# Engineering an antibody Fv against a DUF3791 domain-containing protein

The target was a DUF3791 domain-containing protein from a Lachnospiraceae bacterium, represented by this sequence: MKKESYKVIMILLVPKIVNLIMERKGLDEIHACQAFYNSDLYEKLEQEENDLWQLNAEELYGIFDRAKEPDAIPA

The starting binder was an antibody Fv with these heavy and light variable domains: VH: EVQLVESGGGLVQPGGSLRLSCAASGFGIIAYVIHWVRQAPGKGLEWVAATEVFYGKTTYADSVKGRFTISADTSKNTAYLQMNSLRAEDTAVYYCARGGDTSGSAFDYWGQGTLVTVSS VL: DIQMTQSPSSLSASVGDRVTITCRASQSISDDLAWYQQKPGKAPKLLIYSASSLQSGVPSRFSGSRSGTDFTLTISSLQPEDFATYYCQQYKRGATFGQGTKVEIK

The site lay on the target's C-terminal helices and adjoining loops, and the heavy chain dominated the contact. CDR-H1 lay against target Leu52, Leu55 and Glu59, while CDR-H2 set two aromatic rings beside target Ile63 and an acid against target Arg66. Residues are numbered sequentially along each chain, not by an antibody convention. Every structure and binding effect described here was computed rather than measured.

Each mutant was compared with the parent sequence, meaning the best design at that point, and replaced it only where stated.

## The Ile63 patch and the target's tail

The heavy substitution F54E altered a CDR-H2 phenylalanine that rested against target Asp40, Leu41, Lys44 and Ile63. The prediction for F54E, in summary, was a severe setback. The mutant could not be placed reliably on the target, so its contacts were unknown. Glutamate probably sacrificed the ring's broad nonpolar surface while bringing a negative charge close to target Asp40.

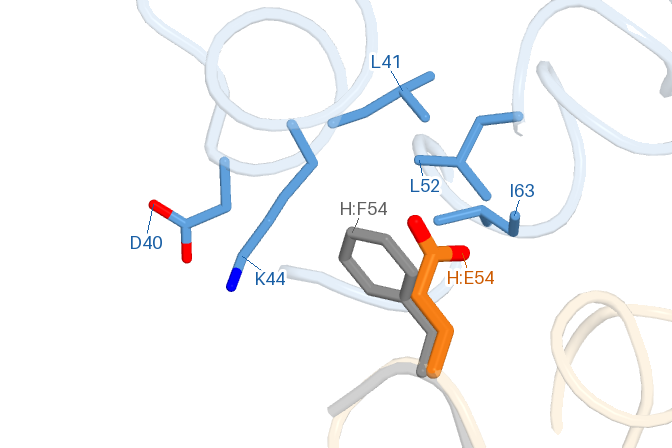
Heavy F54E is overlaid on the parent's pose, with the old side chain in gray, the new one in orange, and target Asp40, Leu41, Lys44, Leu52 and Ile63 in blue. These views use one predicted model apiece and draw its polar contacts as dashes; a bond that most other predictions lack is treated as absent in the text.

Light A95V enlarged a CDR-L3 alanine that grazed target Pro74. Modeling suggested that the binder retained its affinity. Valine made no consistent contact, which implied that the original one had contributed little.

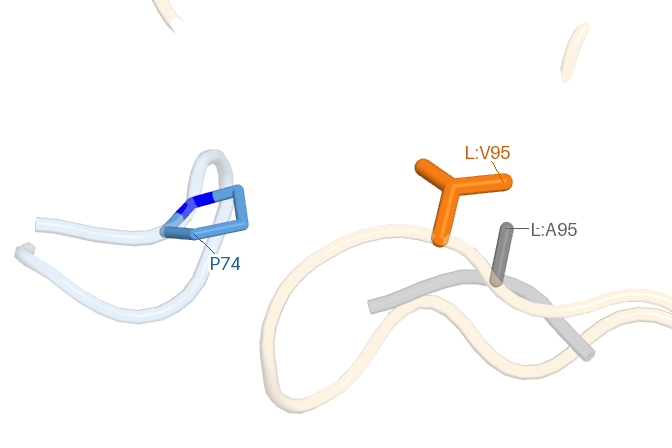
Light A95V is shown beside target Pro74.

Heavy V33A trimmed a CDR-H1 valine that lay against target Ile73. With V33A, the binder was expected to bind less tightly. No dependable binding arrangement emerged, but removing two methyl groups may have loosened the packing against the target's tail or the support for neighboring binder loops.

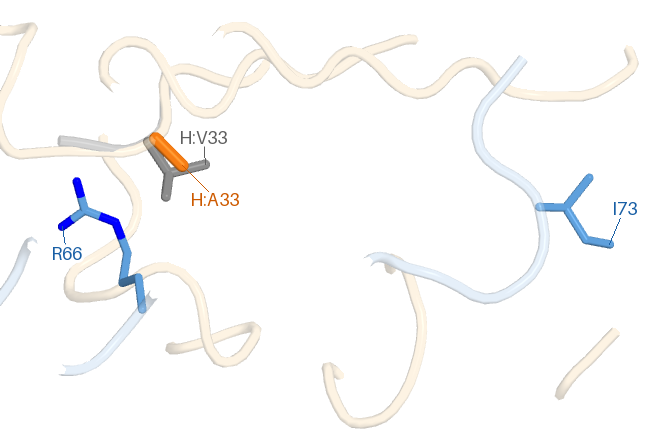
Heavy V33A is shown with target Arg66 and Ile73.

## The CDR3 loops

Light K92D reversed the charge of a CDR-L3 residue that had no lasting contact with the target. In the model, this mutant looked like neither a better nor a worse binder than the parent sequence. Aspartate also stayed clear of the target. The binder shifted and heavy Ser103 lost its hydrogen bond to target Asp65, apparently at little net cost.

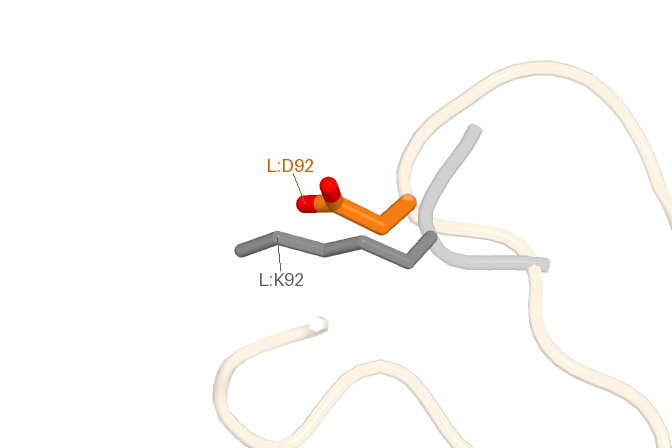
Light K92D is shown with no target residue near enough to be drawn.

Heavy S105R put a long, positive side chain in place of a CDR-H3 serine that did not consistently reach the target. In sum, S105R was a predicted improvement, and the mutant became the parent sequence. Arginine had no stable partner in this model either, so direct contacts did not explain the gain. Longer-range attraction to the acidic target surface was one possibility.

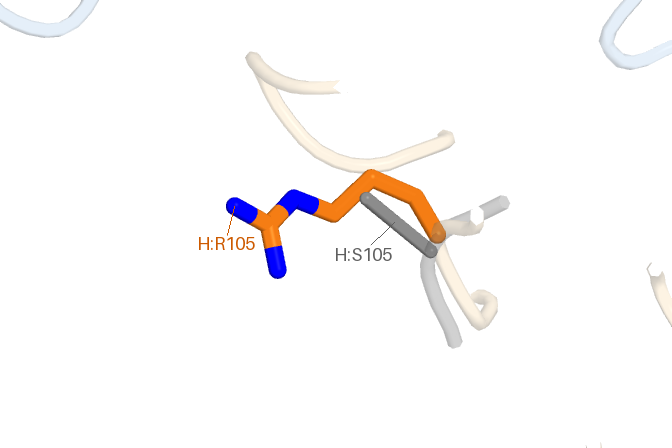
Heavy S105R is shown with no target residue within drawing distance.

## Around target Arg66 and Leu55

Heavy E52D shortened a CDR-H2 glutamate that both leaned on target Arg66 and formed a salt bridge with it. Modeling suggested that the binder gained affinity, and the substitution was carried forward. Aspartate kept the salt bridge without the packing contact. Having one fewer rotatable bond, it may have held the same charge pair at a lower cost in flexibility.

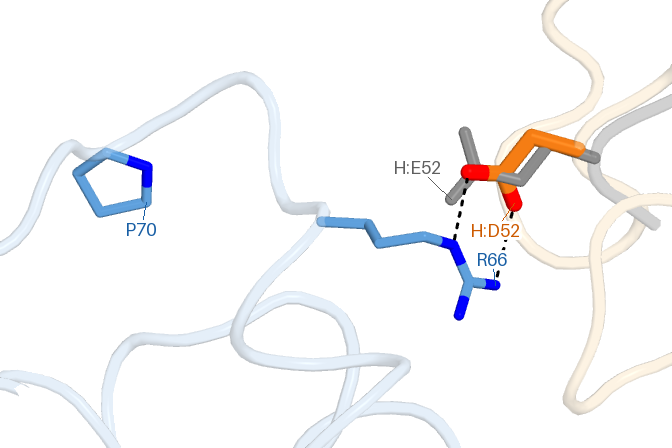
Heavy E52D is shown with target Arg66 and Pro70.

Heavy G28R added a side chain at a CDR-H1 position that had no regular target contact. With G28R, the binder was expected to bind more tightly, and this mutant became the parent sequence. Arginine lay against target Leu55, although heavy Ala31 lost contact with target Ile63. The nonpolar stem of arginine can cover a leucine, and this extension of the interface probably outweighed the loss.

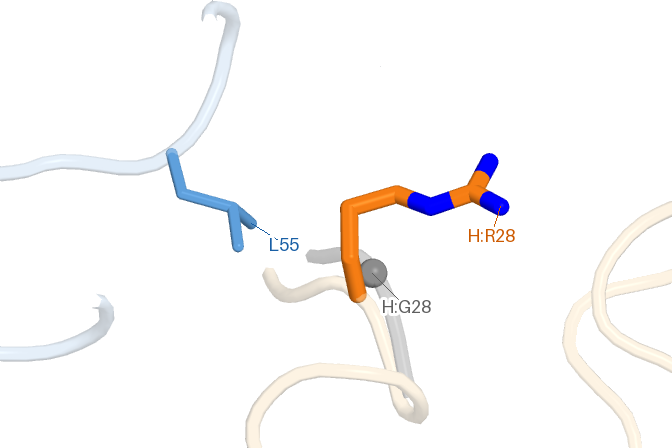
Heavy G28R is shown beside target Leu55.

## CDR-H2 and its surroundings

Heavy F54L/Y55F/R105A changed three positions together. In the parent sequence, heavy Phe54 touched target Asp40, Leu41, Lys44, Leu52 and Ile63. Heavy Tyr55 lay against target Ile63, Arg66 and Ala67 and hydrogen-bonded to the Ile63 backbone, while heavy Arg105 by now formed a salt bridge with target Glu69. The modeled mutant looked like a far worse binder than the parent sequence.

Heavy Leu54 gave up target Asp40 and Leu41 and reached Asn50. Heavy Phe55 lost the hydrogen bond and the contact with target Arg66 but gained target Asp40 and Lys44, and heavy Ala105 had no partner. A new backbone hydrogen bond between light Gly94 and target Ala72 evidently did not compensate. This mutant alone could not assign the loss to any one substitution.

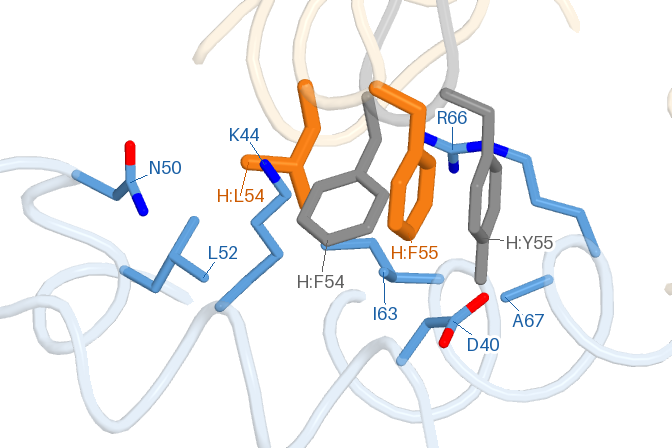
Heavy F54L/Y55F is shown with target Asp40, Lys44, Asn50, Leu52, Ile63, Arg66 and Ala67.

Light G94R replaced a CDR-L3 glycine that only brushed target Pro74. The computed result amounted to a neutral change. Arginine settled against target Ile73, but this contact at the rim seemed to add little.

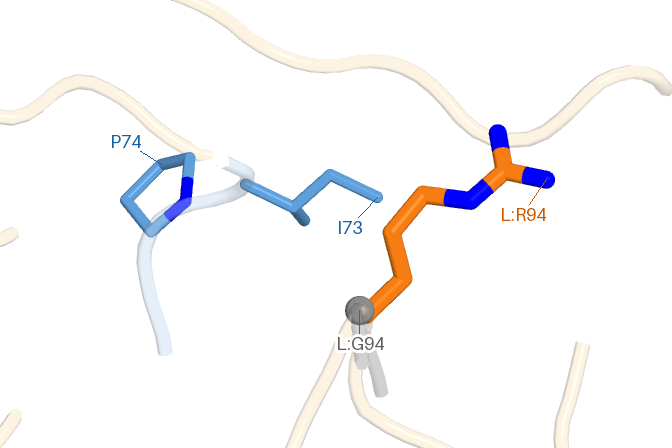
Light G94R is shown with target Ile73 and Pro74.

Heavy K57I removed a CDR-H2 lysine that formed a salt bridge with target Asp71. Modeling suggested that affinity was essentially unchanged. Isoleucine found no steady partner, so the bridge was probably dispensable, as charge pairs exposed to water often are.

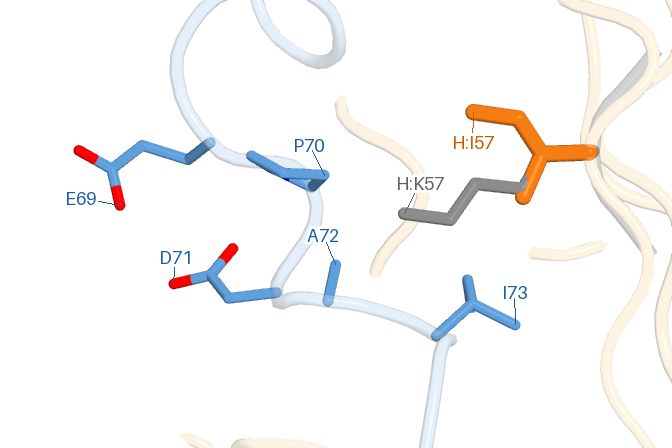
Heavy K57I is shown with the target segment from Glu69 to Ile73.

Heavy Y55L replaced the tyrosine that hydrogen-bonded to the target backbone and covered target Ile63, Arg66 and Ala67. With Y55L, the binder was expected to bind less tightly. Leucine kept only the Ala67 contact, and heavy Phe54 drew away from target Leu41. Losing the ring and its hydroxyl probably cost more than a new salt bridge between heavy Arg28 and target Asp51 returned.

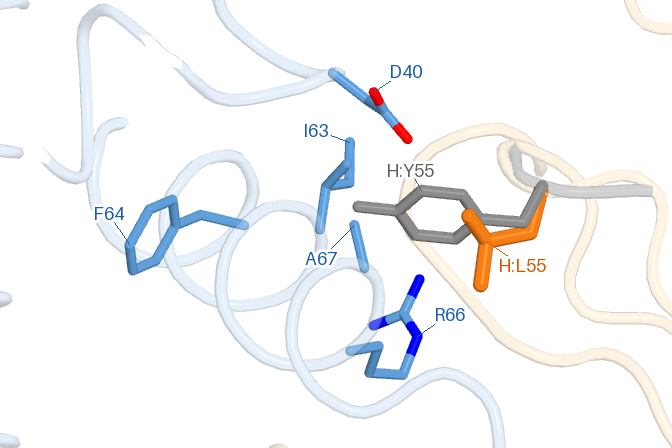
Heavy Y55L is shown with target Asp40, Ile63, Phe64, Arg66 and Ala67.

## Across CDR-H1 and CDR-H2

Heavy F27R/R28K/A50M altered both flanks of the interface. Heavy Phe27 had skimmed target Glu59, heavy Arg28 had rested on target Leu55, and heavy Ala50 had touched target Ile73. In the prediction, the mutant looked like a better binder than the parent sequence, and all three substitutions were carried forward.

The binder shifted, and heavy Arg27 formed a salt bridge with target Glu59. Heavy Lys28 stayed on target Leu55 and added a hydrogen bond to target Gln54, while heavy Met50 and Thr59 both met target Ala72. Better charge pairing and repacking at the tail were plausible causes, but no substitution was tested separately.

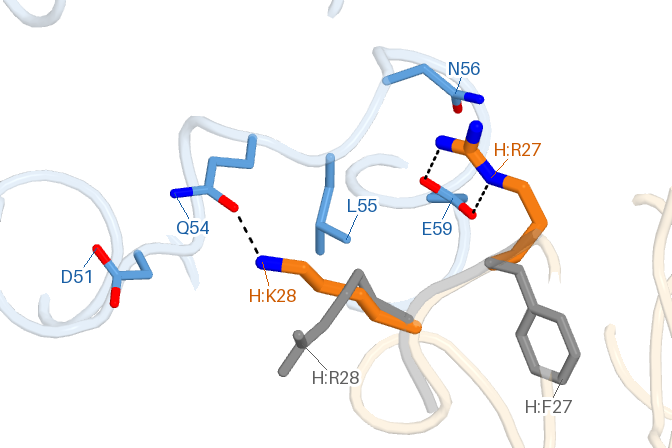
Heavy F27R/R28K is shown with target Asp51, Gln54, Leu55, Asn56 and Glu59.

Heavy Y55V put a short, branched residue in place of the tyrosine, which still engaged target Ile63, Arg66 and Ala67. Overall, Y55V was a large predicted setback. Valine reached only Ala67 and made no hydrogen bond to the Ile63 backbone. The binder moved, bringing heavy Met50 and Asp52 onto target Ile73 but parting heavy Trp47, Thr59 and Arg105 from target Ile73, Ala72 and Glu69, respectively. Like leucine, valine apparently lacked the reach and polar tip that suited this position.

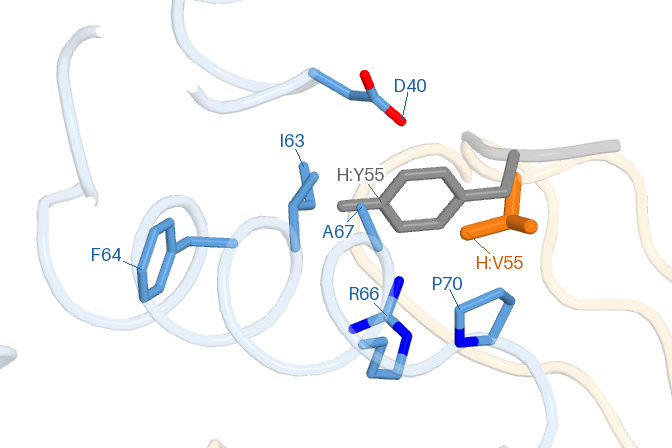
Heavy Y55V is shown with target Asp40, Ile63, Phe64, Arg66, Ala67 and Pro70.

## From the tail to the helical face

Light G94L added a nonpolar side chain where glycine lightly touched target Asp71, Ala72 and Ile73. Modeling suggested that the binder kept about the same affinity. Leucine made no persistent contact, and heavy Trp47 lost its contact with target Ile73. As with arginine, extra bulk here seemed to offer no net benefit.

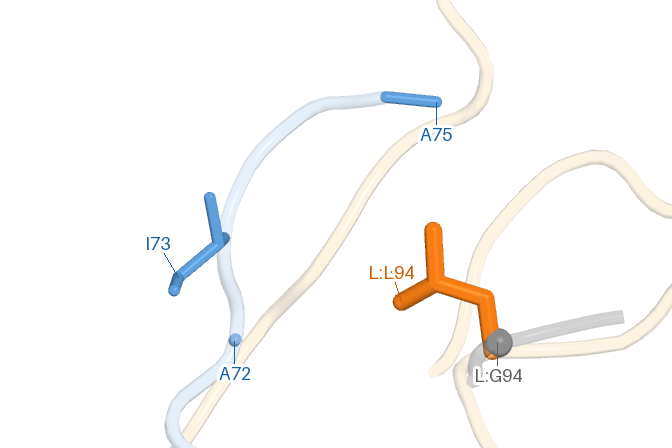
Light G94L is shown with target Ala72, Ile73 and Ala75.

Heavy T59N exchanged a CDR-H2 threonine that sat against target Ala72. With T59N, the binder was expected to bind about as tightly as before. Asparagine only grazed target Ile73, and heavy Phe54 lost contact with target Leu52. Neither of the lost contacts appeared essential.

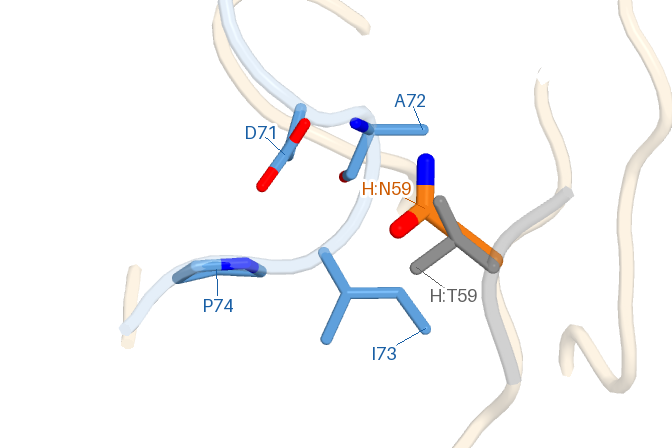
Heavy T59N is shown with target Asp71, Ala72, Ile73 and Pro74.

Light T96P replaced a CDR-L3 threonine in marginal contact with target Ile73. The modeled mutant looked neither better nor worse than the parent sequence. Proline had no consistent target contact, and heavy Phe54 again parted from target Leu52. The position was probably too peripheral for a stiffer backbone to matter.

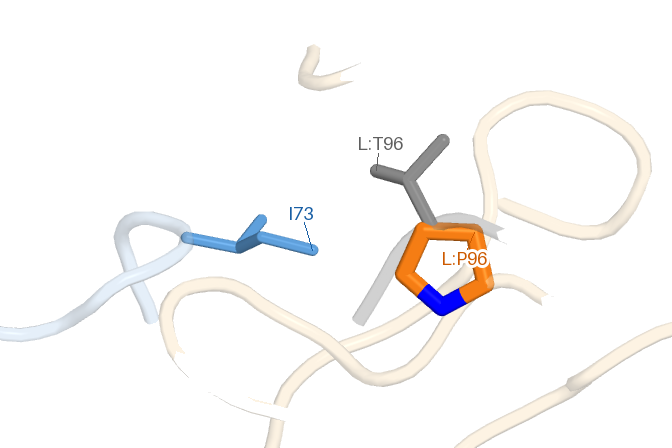
Light T96P is shown beside target Ile73.

Heavy F54L, made on its own, removed the ring that spanned target Asp40, Leu41, Lys44, Leu52 and Ile63. In summary, the computed effect was a severe setback. Leucine again traded target Asp40 and Leu41 for Asn50. Heavy Tyr55 gained contacts with target Asp40 and Lys44, while heavy Trp47 left target Ile73. Since both leucine and glutamate fared poorly, the position seemed to need the ring's size and flat shape as well as its hydrophobicity. F54L could thus have accounted for the loss in F54L/Y55F/R105A, although the effects of the other two substitutions remained unresolved.

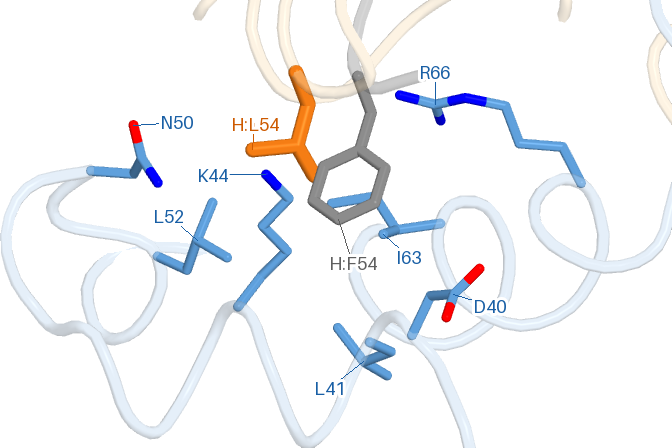
Heavy F54L is shown with target Asp40, Leu41, Lys44, Asn50, Leu52, Ile63 and Arg66.

## The whole interface

The best design carried heavy F27R/G28K/A50M/E52D/S105R and an unchanged light chain. Its interface was modeled with confidence, and it was predicted to be a far better binder than the starting design.

Its sequence was: VH: EVQLVESGGGLVQPGGSLRLSCAASGRKIIAYVIHWVRQAPGKGLEWVAMTDVFYGKTTYADSVKGRFTISADTSKNTAYLQMNSLRAEDTAVYYCARGGDTSGRAFDYWGQGTLVTVSS VL: DIQMTQSPSSLSASVGDRVTITCRASQSISDDLAWYQQKPGKAPKLLIYSASSLQSGVPSRFSGSRSGTDFTLTISSLQPEDFATYYCQQYKRGATFGQGTKVEIK

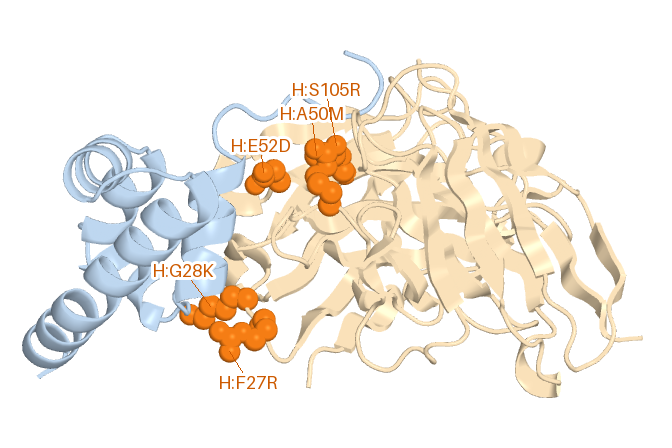
The final complex is shown with the target in pale blue, the binder in pale orange, and side chains that differ from the start as orange spheres.

The predictions favored an aromatic core on the heavy chain, with Phe54 spanning target Asp40, Leu41, Lys44 and Ile63, and Tyr55 covering target Arg66 and Ala67 while hydrogen-bonding to the Ile63 backbone. Beside it, they preferred aspartate to glutamate at heavy position 52, opposite target Arg66, and valine to alanine at heavy position 33.

Around this core, they favored long, basic heavy-chain residues: arginine or lysine at position 28 over target Leu55, and Arg105 near target Glu69. Heavy Arg27 against target Glu59, Lys28, and Met50 against target Ala72 were supported only as a set. Substitutions in CDR-L3 and at heavy positions 57 and 59 made little predicted difference. The changes to avoid, by these predictions, were shrinking heavy Val33, placing an acid at heavy position 54, and replacing either central aromatic ring with an aliphatic side chain.